# A nanobody against a helical surface of a crAss001_48 related protein

The target was a crAss001_48 related protein from Paraburkholderia phosphatilytica, possibly a single domain of it. The site was a mostly helical surface, where acidic side chains bordered a patch of aromatic and aliphatic ones. All structures and binding effects described here were computed, and none was measured.

Target sequence: MMSDYQARVIEEFEELSDRLVKLQAFITSSPVHAALPDDERTRLAAQCAAMTTYAYVLLERIKAFGGLAA

Starting nanobody (VHH) sequence: QVQLQESGGGLEQAGDSLRLSCAASGLTSRNFAIGWFRQAPGKEREFVAYIRWSDGITYYTNSVKGRFTISRDNAKNTVYLQMNSLKPEDTAVYYCARGAAGLNAANENTQIYWGQGTQVTVSS

Co-folded model of the target and the binder:
């Protein structure tokens, strides 16, 4: 059983993960990305790393809620 | 709410085949992976295989490559694990799990939802 606060953290994680998949696909596969200046490509890689770190922090918080169902 | 239910486990002899099913309900996003982990007695749970829902990309741990196949049926919201050429070392409780597609789905620690497990026993 989960509180409203805990449910919002899980929802935030799911939304972040969706955005992360889209950013990864843009960096990996988009010709628009390939045509960007080097500095902007560097900033997008940094953004991807930051979002990945945030996703792992949210996962640790979710685990701390007493574990997910097993 | 996401719920996962495994079925299809049983007792088999080495060399036999077995198909596990994972019925998923409550799925609200296409950006996830569903996979299988297994835990042998006295051992830590280990990754077996996953399938990414959006594009069907699969990944397998080395010890099952060529013997196990993961697949999905989108109409039934079900993931299957076809296990061929079973070996006694495949004996374990097999767990279905759901994780986020943007993270490494082969990592036990990135899984959000787990099934209750189904026992597979392979005798020599």
């Amino acid at each position: 059983m989960m509180s409203d606060y805990q449910a919002r953290v899980i929802e935030e994680f799911e939304e972040l993960s969706d955005r992360l998949v889209k950013l990864q696909a843009f960096i990996t596969s988009s010709p628009v990305h390939a045509a960007l200046p080097d500095d902007e490509r560097t900033r997008l890689a940094a953004q991807c790393a930051a979002m990945t770190t945030y996703a792992y922090v949210l996962l640790e918080r979710i685990k701390a809620f007493g574990g997910l169902a097993a | 709410q996401v719920q996962l239910q495994e079925s299809g486990g049983g007792l088999e002899q080495a060399g036999d085949s077995l198909r596990l099913s994972c019925a998923a309900s409550g799925l609200t996003s296409r950006n996830f992976a569903i996979g299988w982990f297994r835990q042998a007695p006295g051992k830590e749970r280990e990754f077996v295989a996953y399938i990414r829902w959006s594009d069907g990309i699969t990944y397998y741990t080395n010890s099952v490559k060529g013997r196990f196949t993961i697949s999905r049926d989108n109409a039934k919201n079900t993931v299957y694990l076809q296990m061929n050429s079973l070996k006694p070392e495949d004996t374990a409780v097999y767990y279905c799990a759901r994780g986020a597609a943007g993270l490494n789905a082969a990592n036990e620690n990135t899984q959000i939802y787990w099934g209750q497990g189904t026992q597979v026993t392979v005798s020599s």

Numbering ran sequentially along each chain, without an antibody scheme. A script chose the mutations and built each candidate on the incumbent, the best design up to that point.

In the starting model, Ser29 and Asn31 in the binder's CDR1 loop hydrogen-bonded to target Asp18. In CDR3, Arg98 formed a salt bridge with target Glu14, while the backbones of Gly102 and Asn109 bonded to target Gln24 and Lys63, respectively. Binder Ala100, Leu103, Thr110 and Ile112 together covered the target's hydrophobic patch at Phe13, Ala55, Tyr56, Leu59 and Leu68.

## CDR3 and the patch around target Phe13

The first candidate changed alanine 100 to tyrosine, glycine 102 to alanine and isoleucine 112 to leucine, and there was reason to expect stronger binding. Tyr100 kept the contact with target Phe13 and also lay against Glu14, hydrogen-bonding to it. Ala102 retained the backbone bond to target Gln24 and added nonpolar contact with Leu20 and Val21. Leu112 reached target Leu59, Ile62 and Lys63 as well as Phe13 and Leu68. Fuller coverage of the surface plausibly helped, though this candidate could not apportion the credit. It became the incumbent.

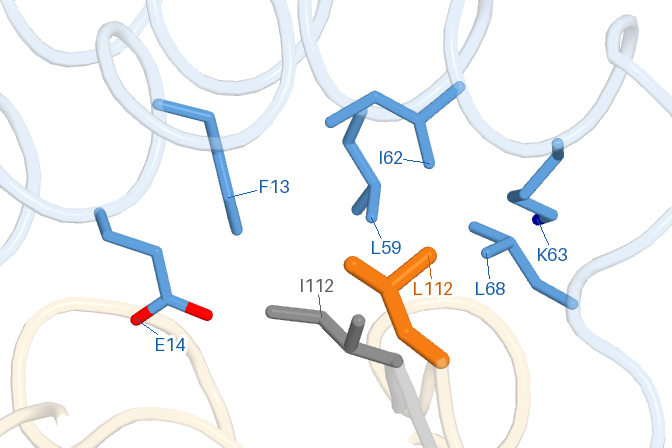
Isoleucine 112 to leucine, with the old side chain in gray, the new one in orange, and target Phe13, Glu14, Leu59, Ile62, Lys63 and Leu68 in blue. Dashes in these pictures mark polar contacts in a single prediction; some don't hold up in repeat predictions, and the text doesn't count them.

Per the model, changing asparagine 31 to isoleucine, tyrosine 100 to tryptophan and leucine 103 to aspartate probably impaired recognition severely. No reliable pose emerged, so only the old contacts offered clues. The mutations removed the amide that had bonded to target Asp18 and the tyrosine that had bonded to Glu14. They also put a charge where leucine had met target Phe13 and Tyr56, a likely cost in such nonpolar surroundings. The incumbent stayed.

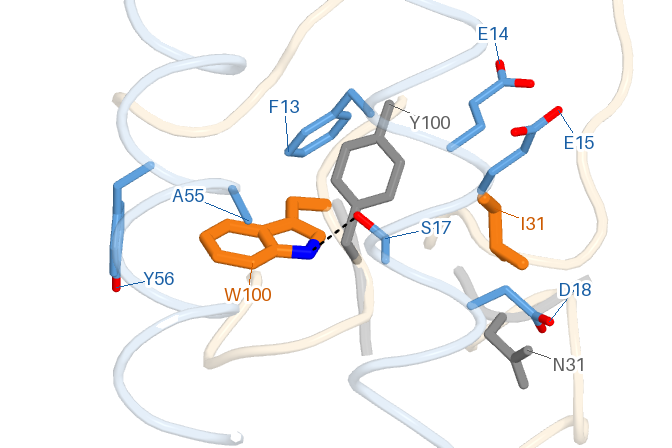
Tyrosine 100 to tryptophan and asparagine 31 to isoleucine, with target residues including Phe13, Glu14, Asp18 and Tyr56.

With threonine 110 changed to tryptophan and leucine 112 to lysine, predicted engagement of the target waned, and the pair was dropped. Thr110 had rested against target Tyr56 and Leu59, and Leu112 on the adjoining hydrophobic surface. The variant could not be placed with confidence, leaving crowding by the indole and burial of the lysine's charge as untested explanations.

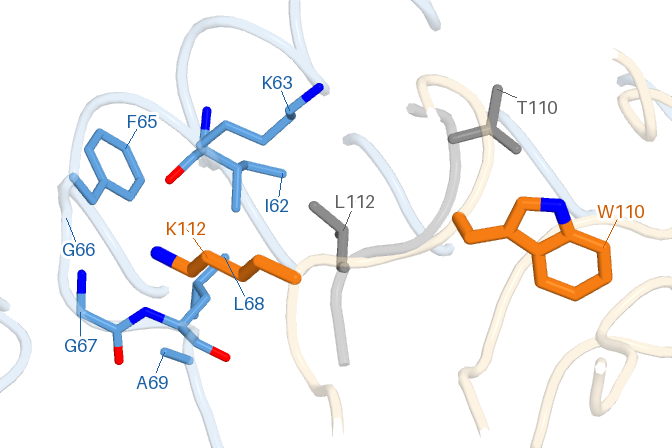
Leucine 112 to lysine and threonine 110 to tryptophan, overlaid on the earlier design's pose near target Ile62, Lys63, Phe65 and Leu68.

## CDR3 beside target Val21 and Ile10

On mutation of alanine 101 to proline, the modelled grip on the target tightened. Alanine had only grazed target Val21 and Gln24, and proline only grazed Val21, so direct contact explained little. Nearby, binder Leu103 gained contact with target Ala55. Because proline restricts the backbone, it may have held CDR3 in a shape suited to the site. Pro101 was carried forward.

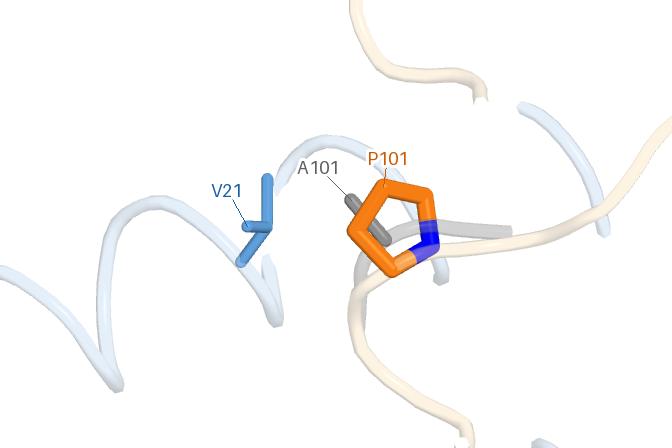
Alanine 101 to proline, beside target Val21.

The candidate changing leucine 112 to isoleucine and tyrosine 113 to phenylalanine was predicted to bind about as strongly as the incumbent. Ile112 kept target Phe13, Leu59 and Ile62 but lost Lys63, and Phe113 brushed target Ile10 and Glu14 as lightly as tyrosine had. These conservative changes apparently preserved the packing that mattered. Neither was adopted.

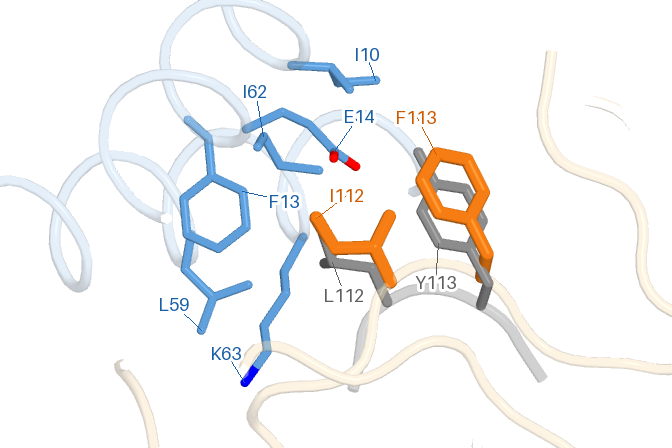
Leucine 112 to isoleucine and tyrosine 113 to phenylalanine, with target Ile10, Phe13, Glu14, Leu59, Ile62 and Lys63.

Following mutation of alanine 102 to valine, threonine 110 to isoleucine and tyrosine 113 to asparagine, the computed complex was much less stable and its arrangement uncertain. Ala102 had sat against target Leu20 and Val21 with its backbone tied to Gln24, perhaps leaving no room for a branched side chain. Extra bulk beside target Leu59, or loss of the ring near Ile10, could equally have contributed. The candidate was discarded.

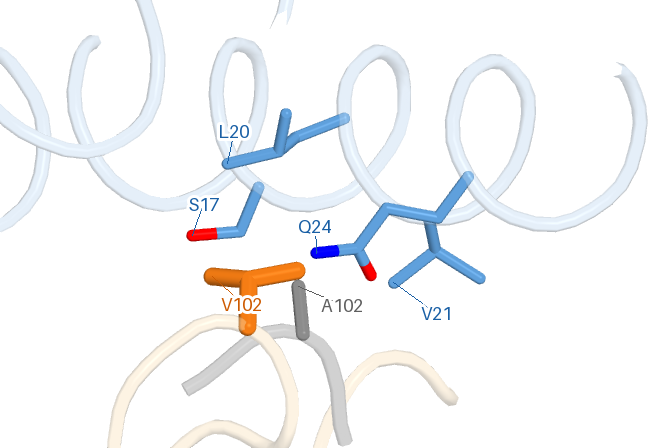
Alanine 102 to valine, with target Ser17, Leu20, Val21 and Gln24.

## The acidic edge at target Glu14

For tyrosine 100 to valine, there was reason to expect weaker binding. Valine still met target Phe13 and picked up Ser17, but it lost both the packing and the hydrogen bond with Glu14. A short nonpolar side chain seemed unable to replace the reach and polar tip of tyrosine, which was retained.

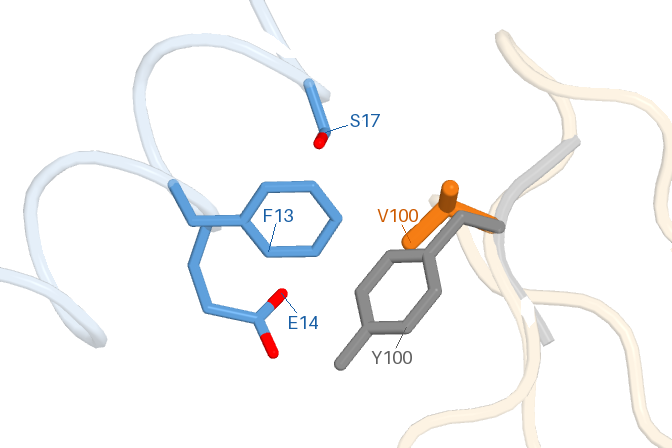
Tyrosine 100 to valine, with target Phe13, Glu14 and Ser17.

According to the model, tyrosine 100 to lysine probably impaired recognition. Lysine lay against target Phe13 and Ser17 and formed salt bridges with Glu14 and Asp18, in place of tyrosine's packing and hydrogen bond at Glu14. Although the charges matched, the cost of desolvating and ordering a flexible side chain may have outweighed that benefit. The incumbent was unchanged.

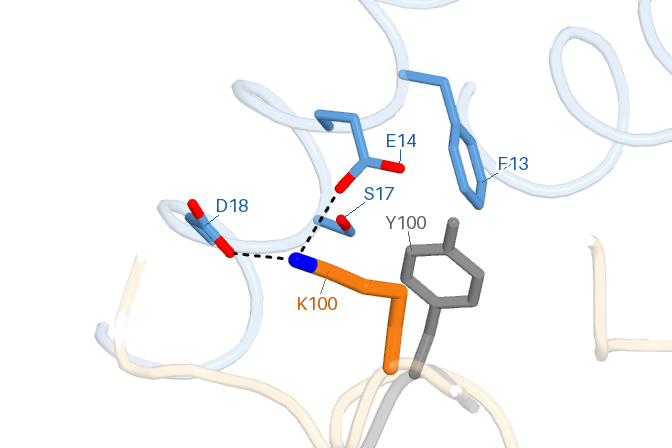
Tyrosine 100 to lysine, with target Phe13, Glu14, Ser17 and Asp18.

When tyrosine 100 went to histidine, alanine 102 to isoleucine and leucine 112 to phenylalanine, predicted engagement fell sharply. The model offered no trustworthy geometry. Histidine may have fallen short of target Glu14, while the larger residues may have overfilled the spaces beside target Leu20 and Leu59. None was kept.

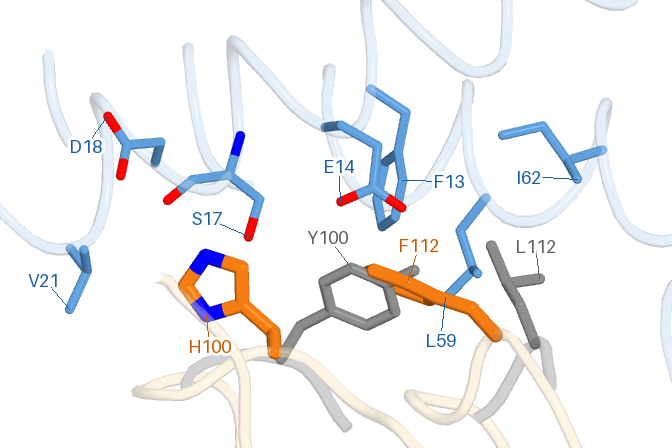
Leucine 112 to phenylalanine and tyrosine 100 to histidine, overlaid on the earlier design's pose near target Phe13, Glu14, Leu59 and Ile62.

With arginine 98 changed to tyrosine, proline 101 to glycine and tyrosine 113 to phenylalanine, the computed grip loosened greatly, and the candidate was set aside without a dependable pose. It gave up the arginine that had paired with target Glu14 and exchanged a rigid loop residue for a very flexible one. Both were likelier causes than Phe113, which an earlier candidate had tolerated.

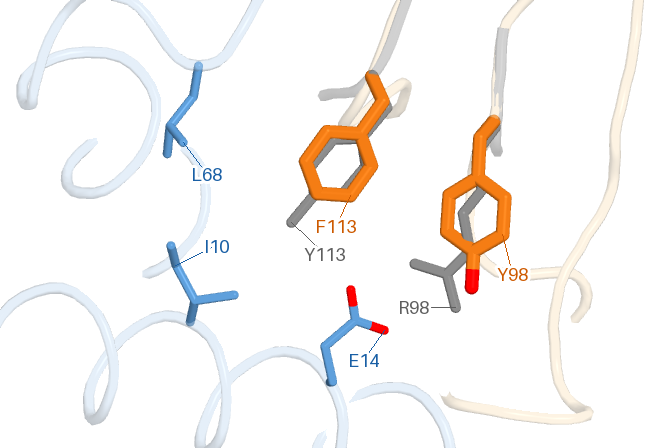
Tyrosine 113 to phenylalanine and arginine 98 to tyrosine, overlaid on the earlier design's pose with target Ile10, Glu14 and Leu68.

A candidate combining asparagine 31 to serine, tyrosine 100 to valine and alanine 102 to glycine was predicted to bind far less strongly than the incumbent, and was rejected. Its position on the target was unresolved. Valine alone had cost less, which suggested an added penalty from trimming Asn31, Ala102 or both, each of which had touched target Val21.

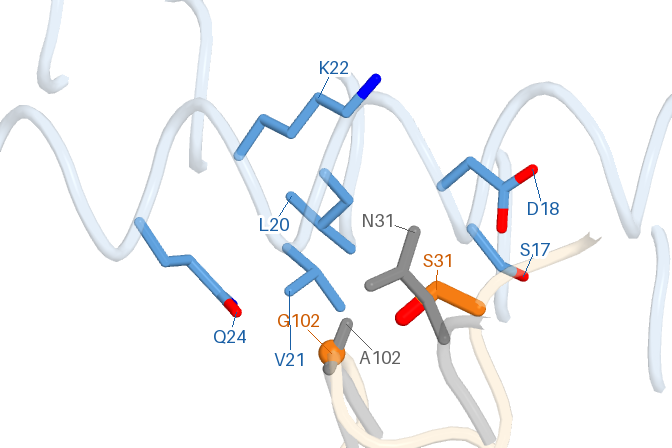
Alanine 102 to glycine and asparagine 31 to serine, with target residues including Asp18, Leu20, Val21 and Gln24.

Following reversion of tyrosine 100 to alanine, the modelled complex was less stable. Alanine preserved contact with target Phe13 but no longer reached Glu14. This isolated one of the first candidate's mutations and indicated that Tyr100 contributed in its own right, so it stayed.

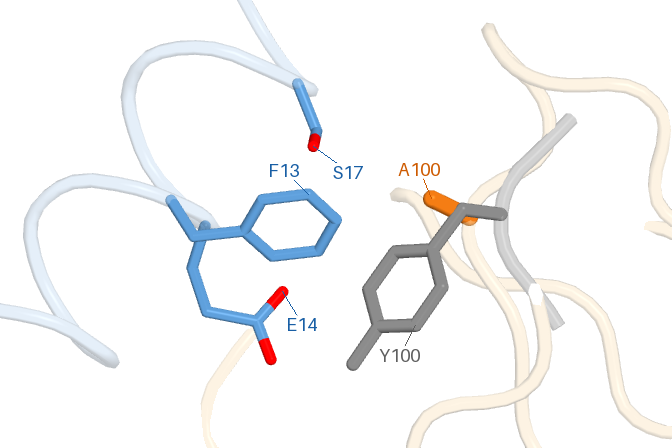
Tyrosine 100 to alanine, with target Phe13, Glu14 and Ser17.

## CDR1 and CDR3 along the helix bearing target Asp18

Mutation of asparagine 31 to tyrosine gave reason to expect stronger binding. In the incumbent, asparagine had contacted only target Val21, whereas tyrosine spread across Asp18, Val21 and Lys22. The broad ring probably suited the valine and the carbon portions of its charged neighbours. This candidate became the incumbent.

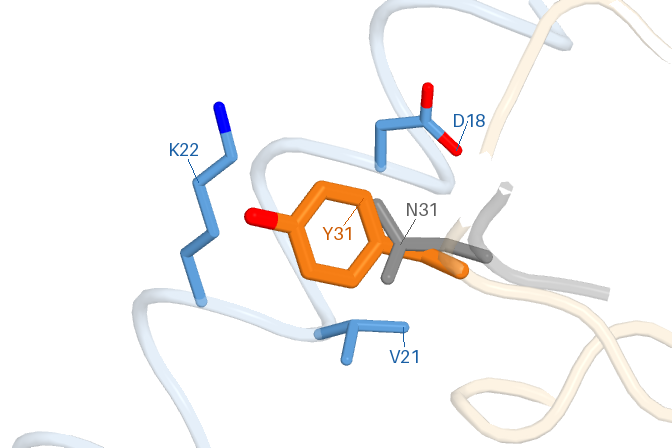
Asparagine 31 to tyrosine, with target Asp18, Val21 and Lys22.

Per the model, serine 29 to tyrosine, leucine 103 to valine and leucine 112 to serine together probably impaired recognition by a wide margin. No credible pose was found. Ser29 had hydrogen-bonded to target Asp18, and the leucines had covered much of the patch around target Phe13, Tyr56 and Leu59. Shortening both plausibly uncovered that patch, though the CDR1 change could also have mattered. The incumbent remained.

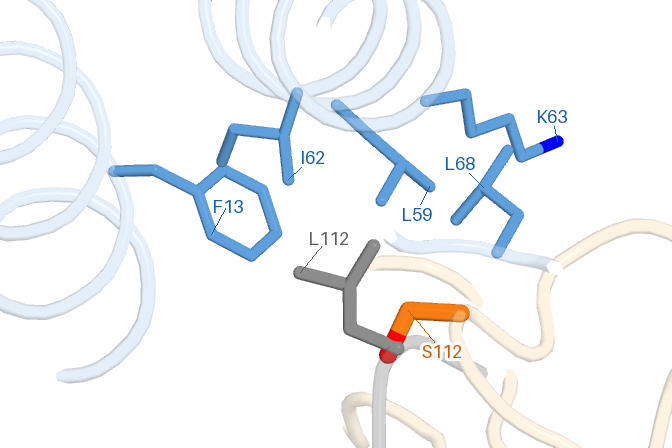
Leucine 112 to serine, with target Phe13, Leu59, Ile62, Lys63 and Leu68.

With proline 101 changed to tyrosine, predicted engagement waned steeply. Tyrosine pressed against target Val21, which proline had only skimmed, and binder Tyr31 gained a backbone hydrogen bond to target Asp18. These added contacts did not explain the result. Loop shape may have mattered more here than surface covered, and proline was kept.

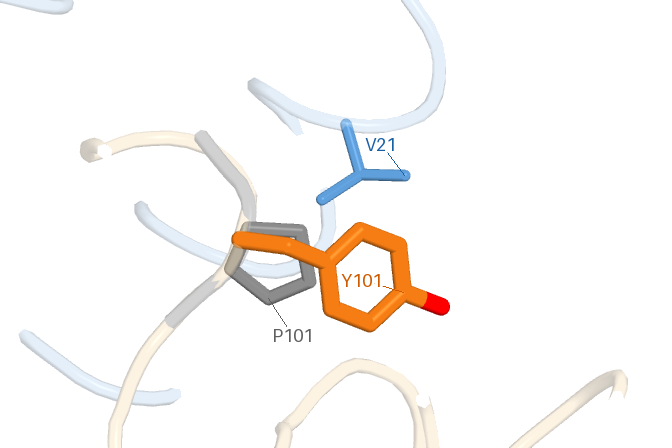
Proline 101 to tyrosine, beside target Val21.

After tyrosine 100 was mutated to proline, the modelled grip loosened drastically, and the binder could no longer be placed reliably. The ring that had spanned target Phe13 and Glu14 was gone, but alanine, valine and lysine had removed it at less cost. Proline therefore probably also strained the backbone at this position. It was not adopted.

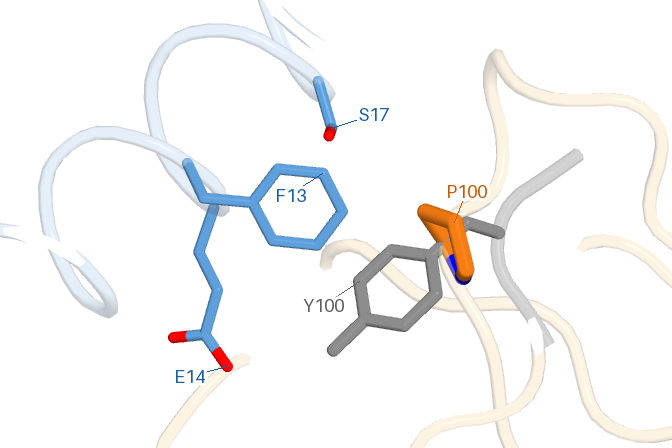
Tyrosine 100 to proline, with target Phe13, Glu14 and Ser17.

## Loop positions at the rim of the interface

The candidate changing alanine 105 to leucine and glutamine 111 to tyrosine was predicted to bind more strongly than the incumbent. Neither CDR3 position touched the target consistently, before or after. Elsewhere, binder Pro101 settled against target Val21 and binder Tyr113 gained a hydrogen bond to target Glu14, which lost its salt bridge with binder Arg98. An indirect adjustment of the loop was plausible, but could not be assigned to either mutation. Both were carried forward.

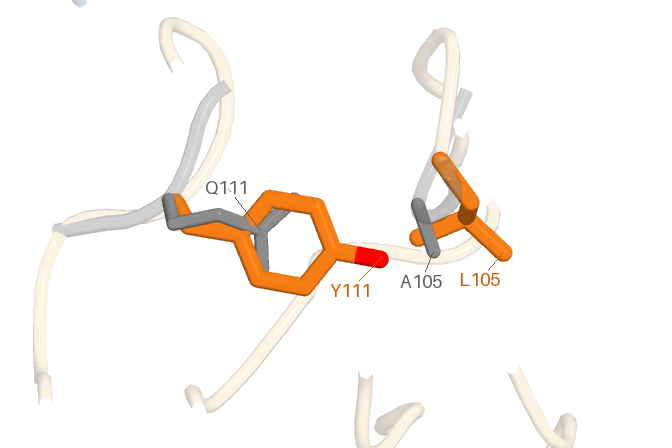
Glutamine 111 to tyrosine and alanine 105 to leucine, with no target residue near enough to be drawn.

Following mutation of arginine 30 to serine, tyrosine 31 to asparagine and proline 101 to valine, the computed complex was less stable. Position 30 made no lasting target contact either way, and Val101 met target Val21 as proline had. Asn31 kept Val21 but gave up target Asp18 and Lys22, while target Glu14 switched from binder Tyr113 back to Arg98. The outcome fitted the earlier preferences for Tyr31 and Pro101 without separating them, and the incumbent stayed.

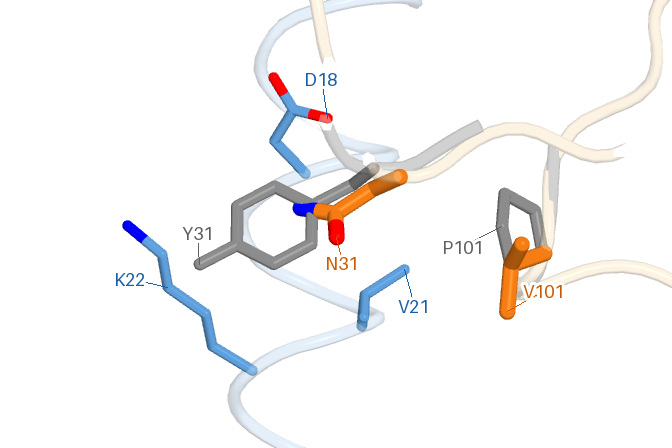
Tyrosine 31 to asparagine and proline 101 to valine, with target Asp18, Val21 and Lys22.

## The whole interface

The best design differed from the start by Tyr31, Tyr100, Pro101, Ala102, Leu105, Tyr111 and Leu112. It was predicted to bind far better than the starting nanobody, and its interface was modelled with confidence.

Final sequence: QVQLQESGGGLEQAGDSLRLSCAASGLTSRYFAIGWFRQAPGKEREFVAYIRWSDGITYYTNSVKGRFTISRDNAKNTVYLQMNSLKPEDTAVYYCARGYPALNLANENTYLYWGQGTQVTVSS

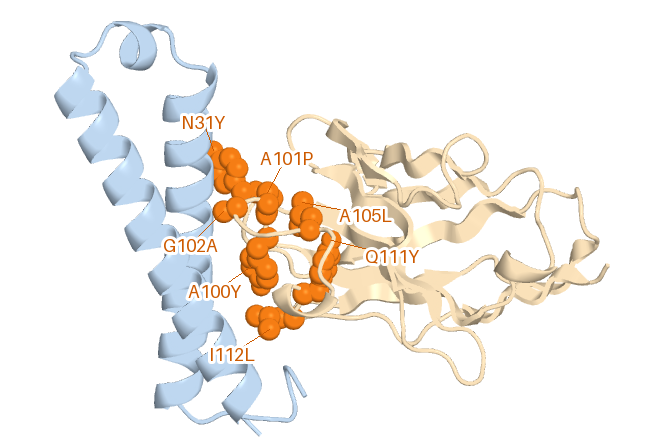
The whole final complex, with the target in pale blue, the binder in pale orange and side chains that differ from the start as orange spheres.

The predictions favored tyrosines along the target's partly charged helix: one at binder position 100, spanning target Phe13 and Glu14, and one at 31, across target Asp18, Val21 and Lys22. They also favored proline at 101, probably for loop shape. Single mutations supported each of these choices.

Less direct evidence favored a small alanine at 102 against target Leu20 and Val21, leucine at 103 against Phe13 and Tyr56, and leucine or isoleucine at 112 against Phe13, Leu59 and Ile62. Binder Thr110 added to that hydrophobic cover. Around it, binder Ser29 and Tyr113 hydrogen-bonded to target Asp18 and Glu14, and binder Asn104 and Asn109 made backbone bonds to target Tyr56 and Lys63. Leu105 and Tyr111 were favored as a pair despite lying outside the contact surface.

The predictions argued against short side chains, lysine and especially proline at 100, and against tyrosine at 101. On the weaker evidence of combined mutations, they also discouraged charged or shortened residues at 103 and 112 and extra bulk at 102 and 110.